User: How does this 83-residue minibinder sit on its target, a Flavobacteriaceae glutaredoxin, or possibly one domain of it?

Target: MRTLLLGIVMLITCGAGAQTNIVRIEAKEIPNRLAFYALNESEKDLDVKLTIKGSNFRQSRAKPRFVRVPASSKVHMKTVVVLRGKKPVYTYDLVVNDSLSNRALRKESTPIKIKPKKNIIVYIPENCSGCDSLSVELANGRYLFTEHNLIERPEIKEQLGRSFANRVNLDSLQTPIVNLGGRLFTKITNYEELLAELQKD

Starting design: QFDFDMDDLTDEQREILEKYGKKFRKLDGESDLDPRDGLIAFVLEYGGDDDEKEFKKAIKEKDEEKLDKVLDKLKDKYKKENQ

Here is the predicted structure of the unmutated complex.
């Protein structure tokens, strides 16, 4: 009789919720439409199934399917058509997986760059030796960024020079200048260093 | 009512949907949507039940002439409502 109490203690508490909030849904308002995107801020590819329910909009009644959302990207999931003059009211269900075969997925997804938690602005001095490499990695990377060539944008160079009036000679600088969330860095020389600083609180 | 699932299509049927989705996206100017889903949403917005059925049938049959006719009808509705 006392052995039955030990069996109850062995209840598994692990469930489908073992993955935390690593995928978010963004809704973008477009005239007469609402576009839903899955945002994957994690470092691994995820398979996402989105189900939308509600009122004051139309959608296809097709069965929801898993969509591959690559690491650090967002993918358009579906668009609903809002009834004219109505406010859409909806709920959504989200299922996340990381092991599905390509057969279980929507045939294609087009990954979109995401906004970083700190805005990325890169300034390219005339004499920079490593800027081309950083620019290529940023262009191929996962985050939205802004780039200013200081030869092509002398007004920006003058503004930036005033920010450094006593510390940095922009005419002789051989490294990129990186602005992450309003902080200026002259010591970030490659993409790996930029990502490390981007991830800091 | 409108039961259209891209993943129930053959590769050839999806290619036609994608071709017309990309062609429509150039006309509409919206660039960050899936062009296939954007086209389906356009049909949902401006099509009646018969247009939706004809669109699905045209894709299923790979009938580009029928698809052109349905979409031209809906483009005319779009132009009249957005002048």
């Amino acid at each position: 009789m006392r052995t039955l109490l030990l069996g109850i203690v062995m209840l598994i508490t692990c469930g489908a919720g073992a993955q935390t909030n690593i995928v978010r849904i963004e809704a973008k308002e477009i005239p007469n439409r609402l576009a839903f995107y899955a945002l994957n801020e994690s470092e691994k590819d995820l398979d996402v199934k989105l189900t939308i329910k509600g009122s004051n909009f139309r959608q296809s009644r097709a069965k929801p399917r898993f969509v591959r959302v690559p690491a650090s990207s967002k993918v358009h999931m579906k668009t609903v058509v809002v009834l004219r003059g109505k406010k859409p009211v909806y709920t959504y269900d989200l299922v996340v997986n990381d092991s599905l075969s390509n057969r279980a997925l929507r045939k294609e997804s087009t990954p979109i760059k995401i906004k970083p938690k700190k805005n990325i602005i890169v300034y390219i001095p005339e004499n920079c030796s490593g800027c081309d490499s950083l620019s290529v990695e940023l262009a191929n990377g996962r985050y939205l960024f802004t780039e200013h060539n200081l030869i092509e944008r002398p007004e920006i160079k003058e503004q930036l020079g005033r920010s450094f009036a006593n510390r940095v000679n922009l005419d002789s600088l051989q490294t990129p200048i990186v602005n992450l969330g309003g902080r200026l860095f002259t010591k970030i020389t490659n993409y790996e260093e930029l990502l490390a600083e981007l991830q800091k609180d | 009512q409108f039961d259209f699932d891209m993943d129930d299509l053959t590769d050839e049927q999806r290619e036609i949907l994608e071709k017309y989705g990309k062609k429509f996206r150039k006309l509409d100017g919206e660039s960050d949507l899936d062009p296939r889903d954007g086209l389906i949403a356009f049909v949902l917005e401006y099509g009646g039940d018969d247009d939706e059925k004809e669109f699905k049938k045209a894709i299923k049959e790979k009938d580009e002439e029928k698809l052109d006719k349905v979409l031209d009808k809906l483009k005319d509705k779009y132009k009249k409502e957005n002048q």

Reply: All structures and outcomes here are computed predictions; none is an experimental measurement. The binder's opening loop follows target S60 to R65, and its loop from D32 to D34 meets target K28, I30, Y37 and H76. Helix 2 lies across the target's strands, while binder E52 and E81 form salt bridges with target R58 and R84, respectively.

User: The first trial pairs M6E in the opening loop with R36L in helix 2. Neither original residue touches the target steadily. What happens?

Reply: The modelled interface is essentially unchanged, so the starting design remains the incumbent, the best so far. E6 pairs with target R65, L36 finds no lasting partner, and binder D32 loses its bridge to target K28. Gains and losses may cancel.

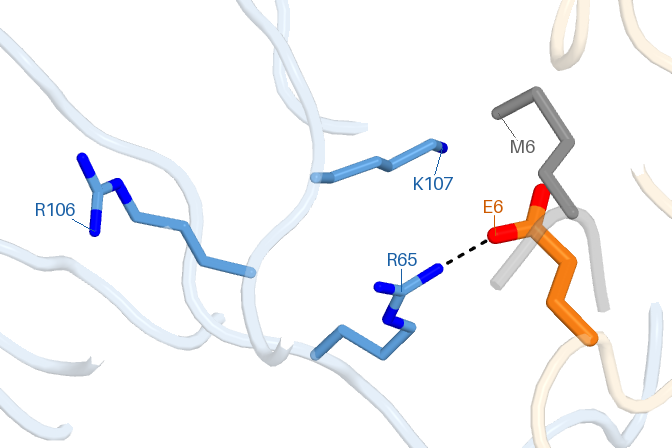
M6E beside target R65, R106 and K107, with the old side chain gray, the new one orange and target residues blue. Each close-up shows one of several predicted models, with close polar atoms joined by dashes; the discussion ignores those that don't recur across predictions.

User: What about E52A, replacing the helix 3 glutamate that pairs with target R58?

Reply: The modelled interface deteriorates sharply, and the binder cannot be placed reliably. Alanine cannot form that salt bridge, which probably helps anchor the complex.

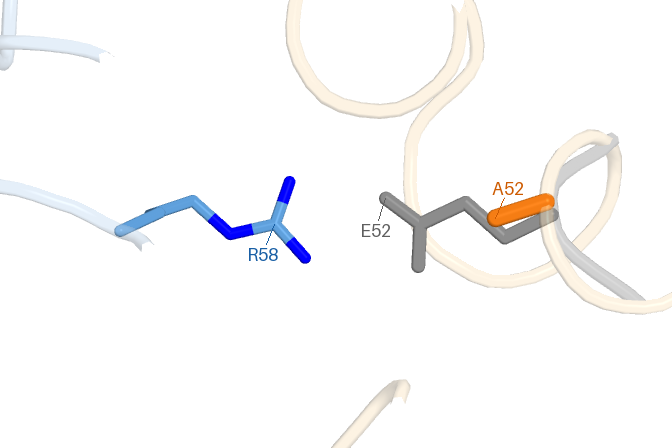
E52A near target R58, with the variant laid onto the earlier design's pose.

User: Binder L33 rests against target I30 and H76. How does L33E fare?

Reply: The modelled interface improves, making this the incumbent. E33 keeps both contacts, adds target A35, hydrogen-bonds to target T79 and forms a salt bridge with target R33. Glutamate likely suits this mixed patch because its carbon stem packs while its charged tip finds polar partners.

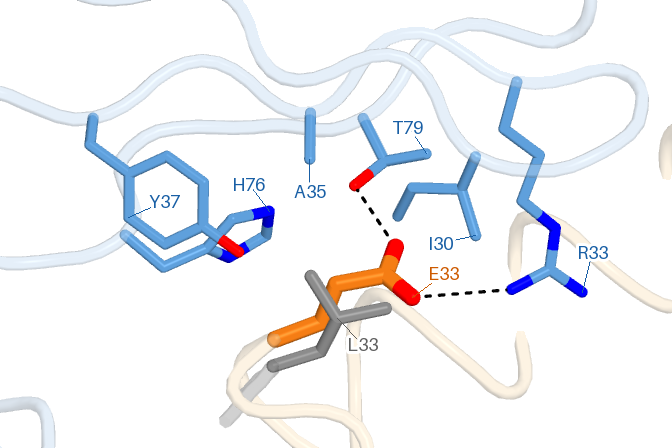
L33E among target I30, R33, A35, Y37, H76 and T79.

User: Suppose E33L replaces that glutamate, alongside Y46N in helix 2, where tyrosine grazes target N32 and R84?

Reply: That pair makes the modelled interface deteriorate. L33 retains only target I30 and H76, and N46 has no stable contact. Losing glutamate's polar bonds is a plausible cause, though Y46N may contribute.

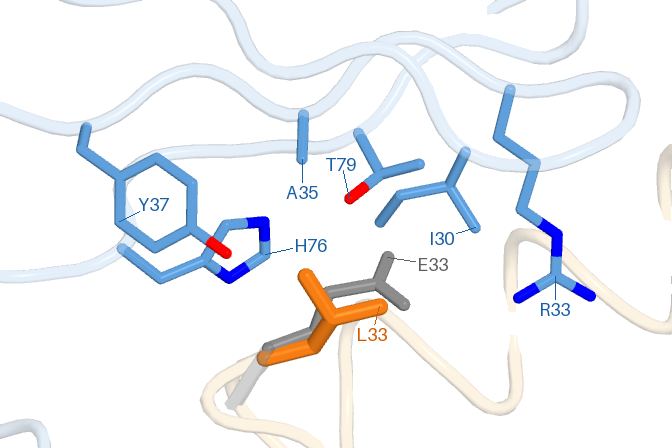
E33L with target I30, R33, A35, Y37, H76 and T79.

User: In helix 2, L44 lies against target Q59 and V81, with a backbone hydrogen bond to target R58. What does L44M do?

Reply: The modelled interface improves, and M44 joins E33 in the incumbent. Its partners are the same, so the contacts do not explain the gain. Perhaps unbranched, flexible methionine fits this surface more comfortably.

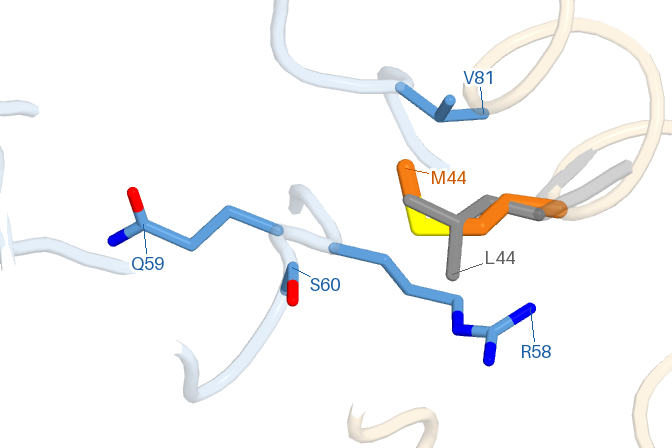
L44M beside target R58, Q59, S60 and V81.

User: And M44L at that same patch, together with M6T, where methionine has no steady partner?

Reply: Here the modelled interface deteriorates. T6 stays unengaged, while L44 keeps target R58 and Q59 but loses V81. This fits a preference for methionine at 44, although two replacements share the result.

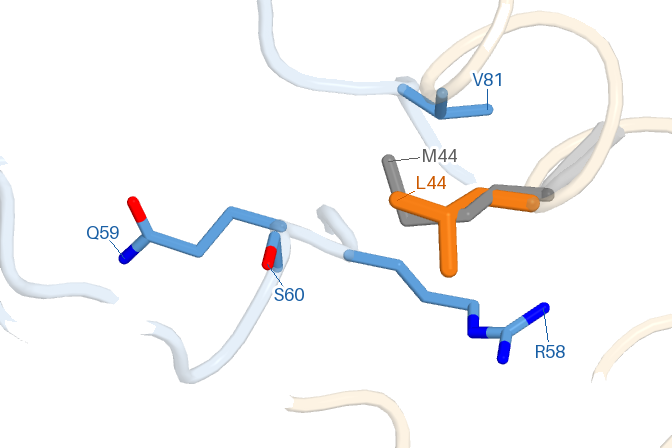
M44L beside target R58, Q59, S60 and V81.

User: Binder D34 touches target H76 and K107, and its backbone hydrogen-bonds to that histidine. What follows from D34W?

Reply: The modelled interface deteriorates greatly. W34 lies against target R106 and E108 instead, and the backbone bond disappears. The bulky ring probably cannot fit where aspartate sits, and it removes a negative charge from basic surroundings.

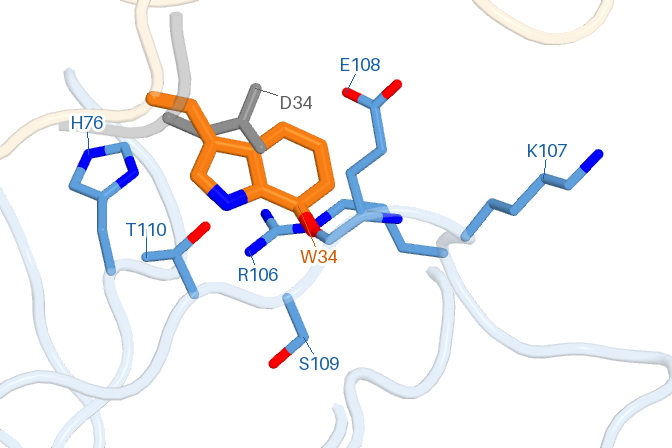
D34W with target H76, R106, K107, E108, S109 and T110.

User: What about F24W with E33K? In helix 1, F24 only brushes target R33, the arginine that binder E33 pairs with.

Reply: The modelled interface deteriorates severely. W24 has no lasting contact, and K33, still touching target H76, puts positive charge near target R33. The binder shifts, and its D34 loses hold of target H76. Repulsion is a likely cause, though this trial does not isolate it.

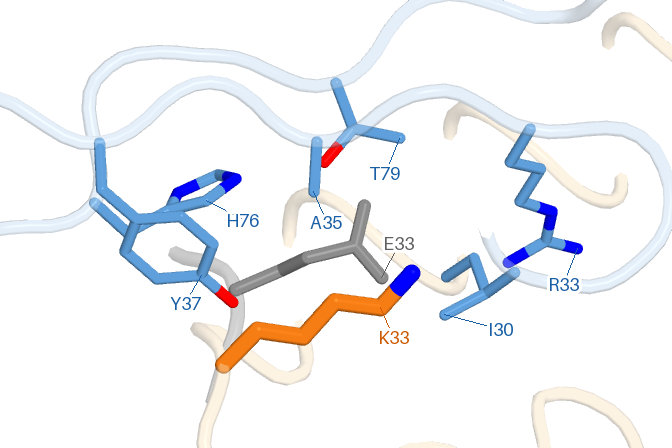
E33K among target I30, R33, A35, Y37, H76 and T79.

User: In the opening loop, D5 leans on target A62. How does D5M turn out?

Reply: With methionine there, the modelled interface deteriorates. M5 still meets target A62, while binder M44 loses target V81. The local contacts offer no clear explanation.

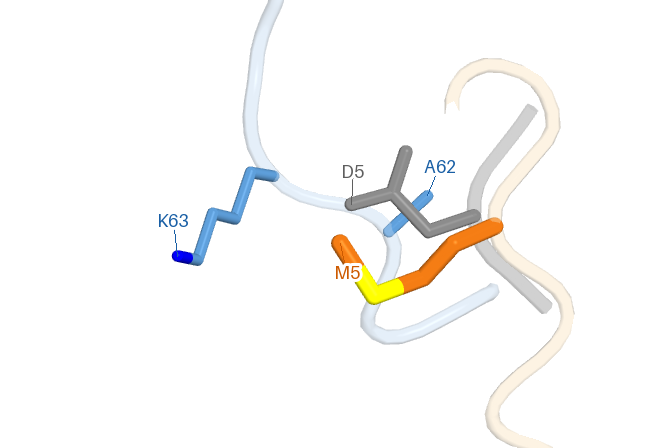
D5M next to target A62 and K63.

User: E33D shortens the binder side chain that reaches target I30, R33, A35, H76 and T79. What is the result?

Reply: The modelled interface deteriorates markedly. D33 touches target H76 and hydrogen-bonds to target Y37 and T79, but loses the salt bridge and the packing against target I30 and A35. Binder D32 also loses its hydrogen bond to target Y37. Reach apparently matters along with charge.

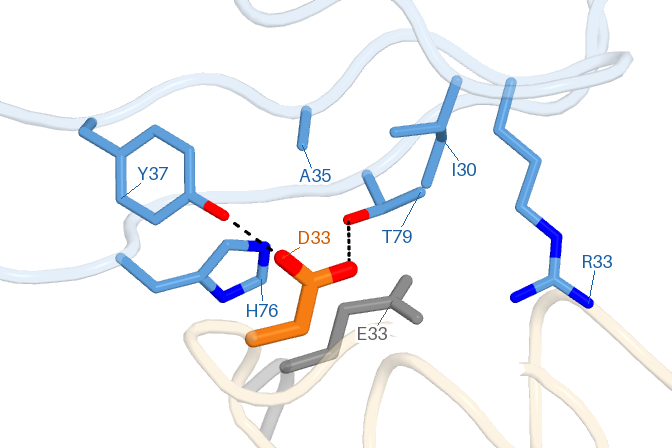
E33D with target I30, R33, A35, Y37, H76 and T79.

User: How about D5N with R36L? In the incumbent, D5 touches target A62, and R36 hydrogen-bonds to the backbone of target R106.

Reply: Together they make the modelled interface deteriorate. N5 only skims target A62, and leucine's side chain cannot supply arginine's hydrogen bond. Either loss could be responsible.

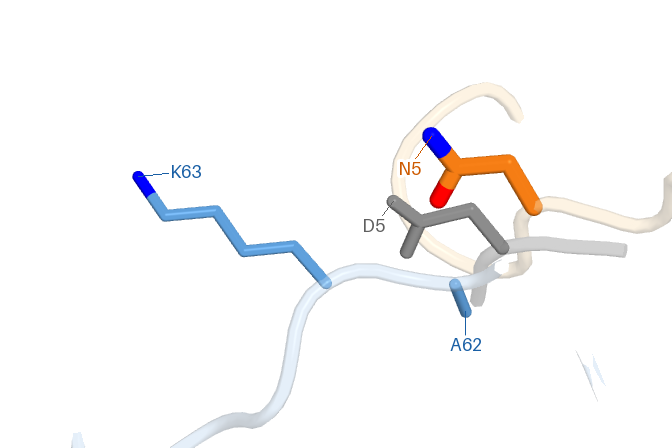
D5N next to target A62 and K63.

User: Binder Q1 lightly touches target R58 and R61, and F4 now just grazes target S60 and A62. What do Q1D and F4N do together?

Reply: The modelled interface deteriorates steeply. D1 settles against target R61, and N4 brushes target R61 and A62. Further along, binder D5 loses target A62, and binder D7 loses its packing and salt bridge with target R65. The pair seems to unsettle the opening loop.

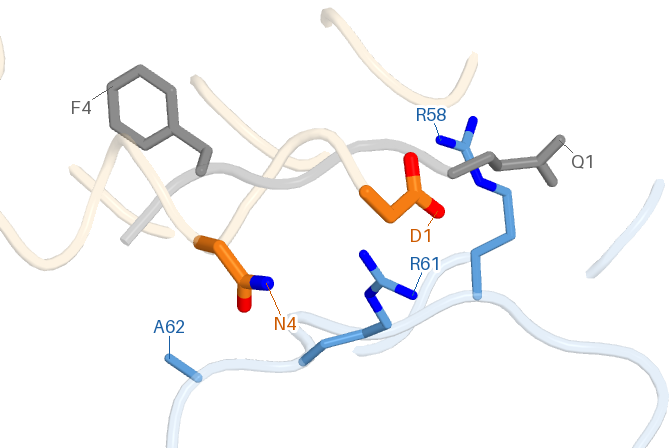
Q1D and F4N near target R58, R61 and A62, with the old binder laid onto the new pose.

User: Consider M6E with E45R. M6 has no stable partner, while E45 in helix 2 touches target V81, hydrogen-bonds to target N32 and pairs with target R33.

Reply: The modelled interface improves, and both replacements enter the incumbent. E6 forms a salt bridge with target R106. R45 gives up the bridge to target R33, keeps target N32 and V81, and lies against target R84 despite their like charges. The new bridge or the added packing may outweigh the costs, but neither replacement can be credited alone.

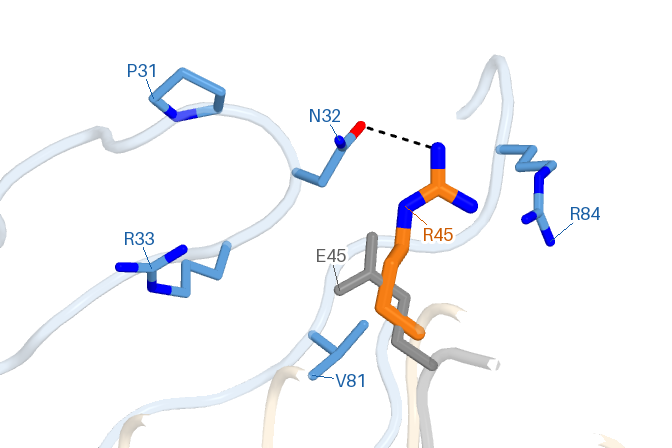
E45R among target P31, N32, R33, V81 and R84.

User: Binder M44 now nestles against target R58, Q59 and V81. What does M44L do by itself?

Reply: The modelled interface deteriorates. L44 holds only target V81 and loses the backbone bond to target R58, supporting the idea that methionine spans this patch better.

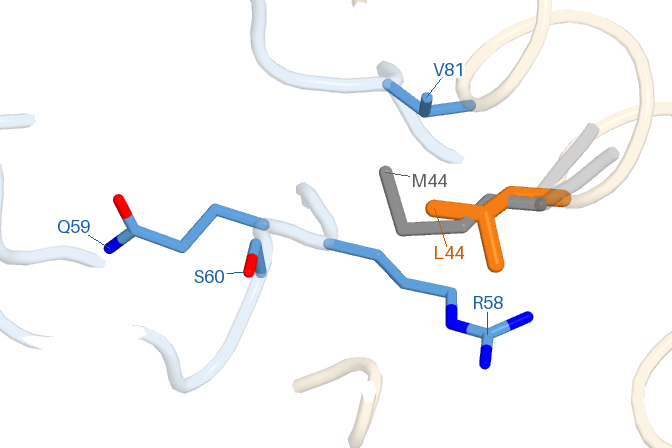
M44L with target R58, Q59, S60 and V81.

User: What of D32S with E52I? Binder D32 pairs with target K28 and hydrogen-bonds to target Y37, while E52 pairs with target R58.

Reply: The modelled interface deteriorates by a wide margin. S32 preserves the contacts with target Y37, but both salt bridges vanish, as does a hydrogen bond from binder D5 to the backbone of target K63. Given E52A, losing E52 might suffice, so the cost of D32S is uncertain.

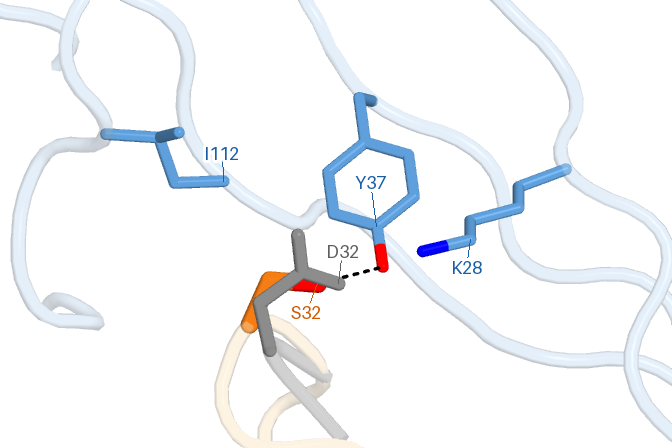
D32S beside target K28, Y37 and I112.

User: In this incumbent, the backbone of F4 hydrogen-bonds to target S60. How does F4T fare?

Reply: With threonine, the modelled interface deteriorates. T4 makes only glancing contact with target S60 and A62, and binder D5 loses its bond to target K63. Phenylalanine may help shape the loop for these bonds.

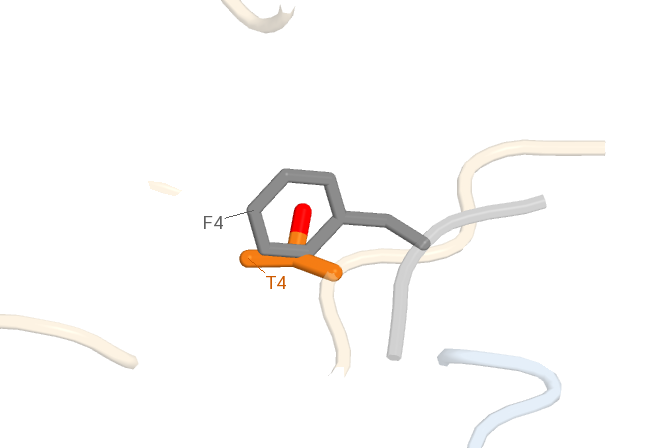
F4T, with no target residue close enough to be drawn.

User: Which design comes out best overall?

Reply: The one carrying M6E, L33E, L44M and E45R. Its modelled interface improves greatly over the start and is predicted with confidence.

Final design: QFDFDEDDLTDEQREILEKYGKKFRKLDGESDEDPRDGLIAFVMRYGGDDDEKEFKKAIKEKDEEKLDKVLDKLKDKYKKENQ

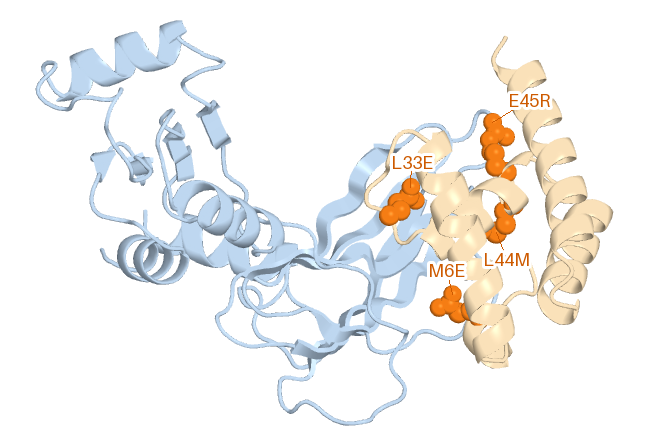
The whole final complex, with the target pale blue, the binder pale orange and side chains that differ from the start as orange spheres.

User: What does this target want from a binder?

Reply: The predictions favor acidic side chains that reach its basic residues. The clearest cases are glutamate at binder position 33, which combines packing with bonds to target R33 and T79, and glutamate at 52, facing target R58. They also favor methionine at 44 against target Q59 and V81, aspartate at 34 beside target H76, and F4 and D5 in the opening loop. Binder D7 and D32 supply further salt bridges, while E6 and R45 are supported only as a pair.

The predictions argue against a shorter acid, leucine or probably a positive charge at 33, a bulky ring at 34, leucine at 44, small polar residues at 4, and removing the acid at 52.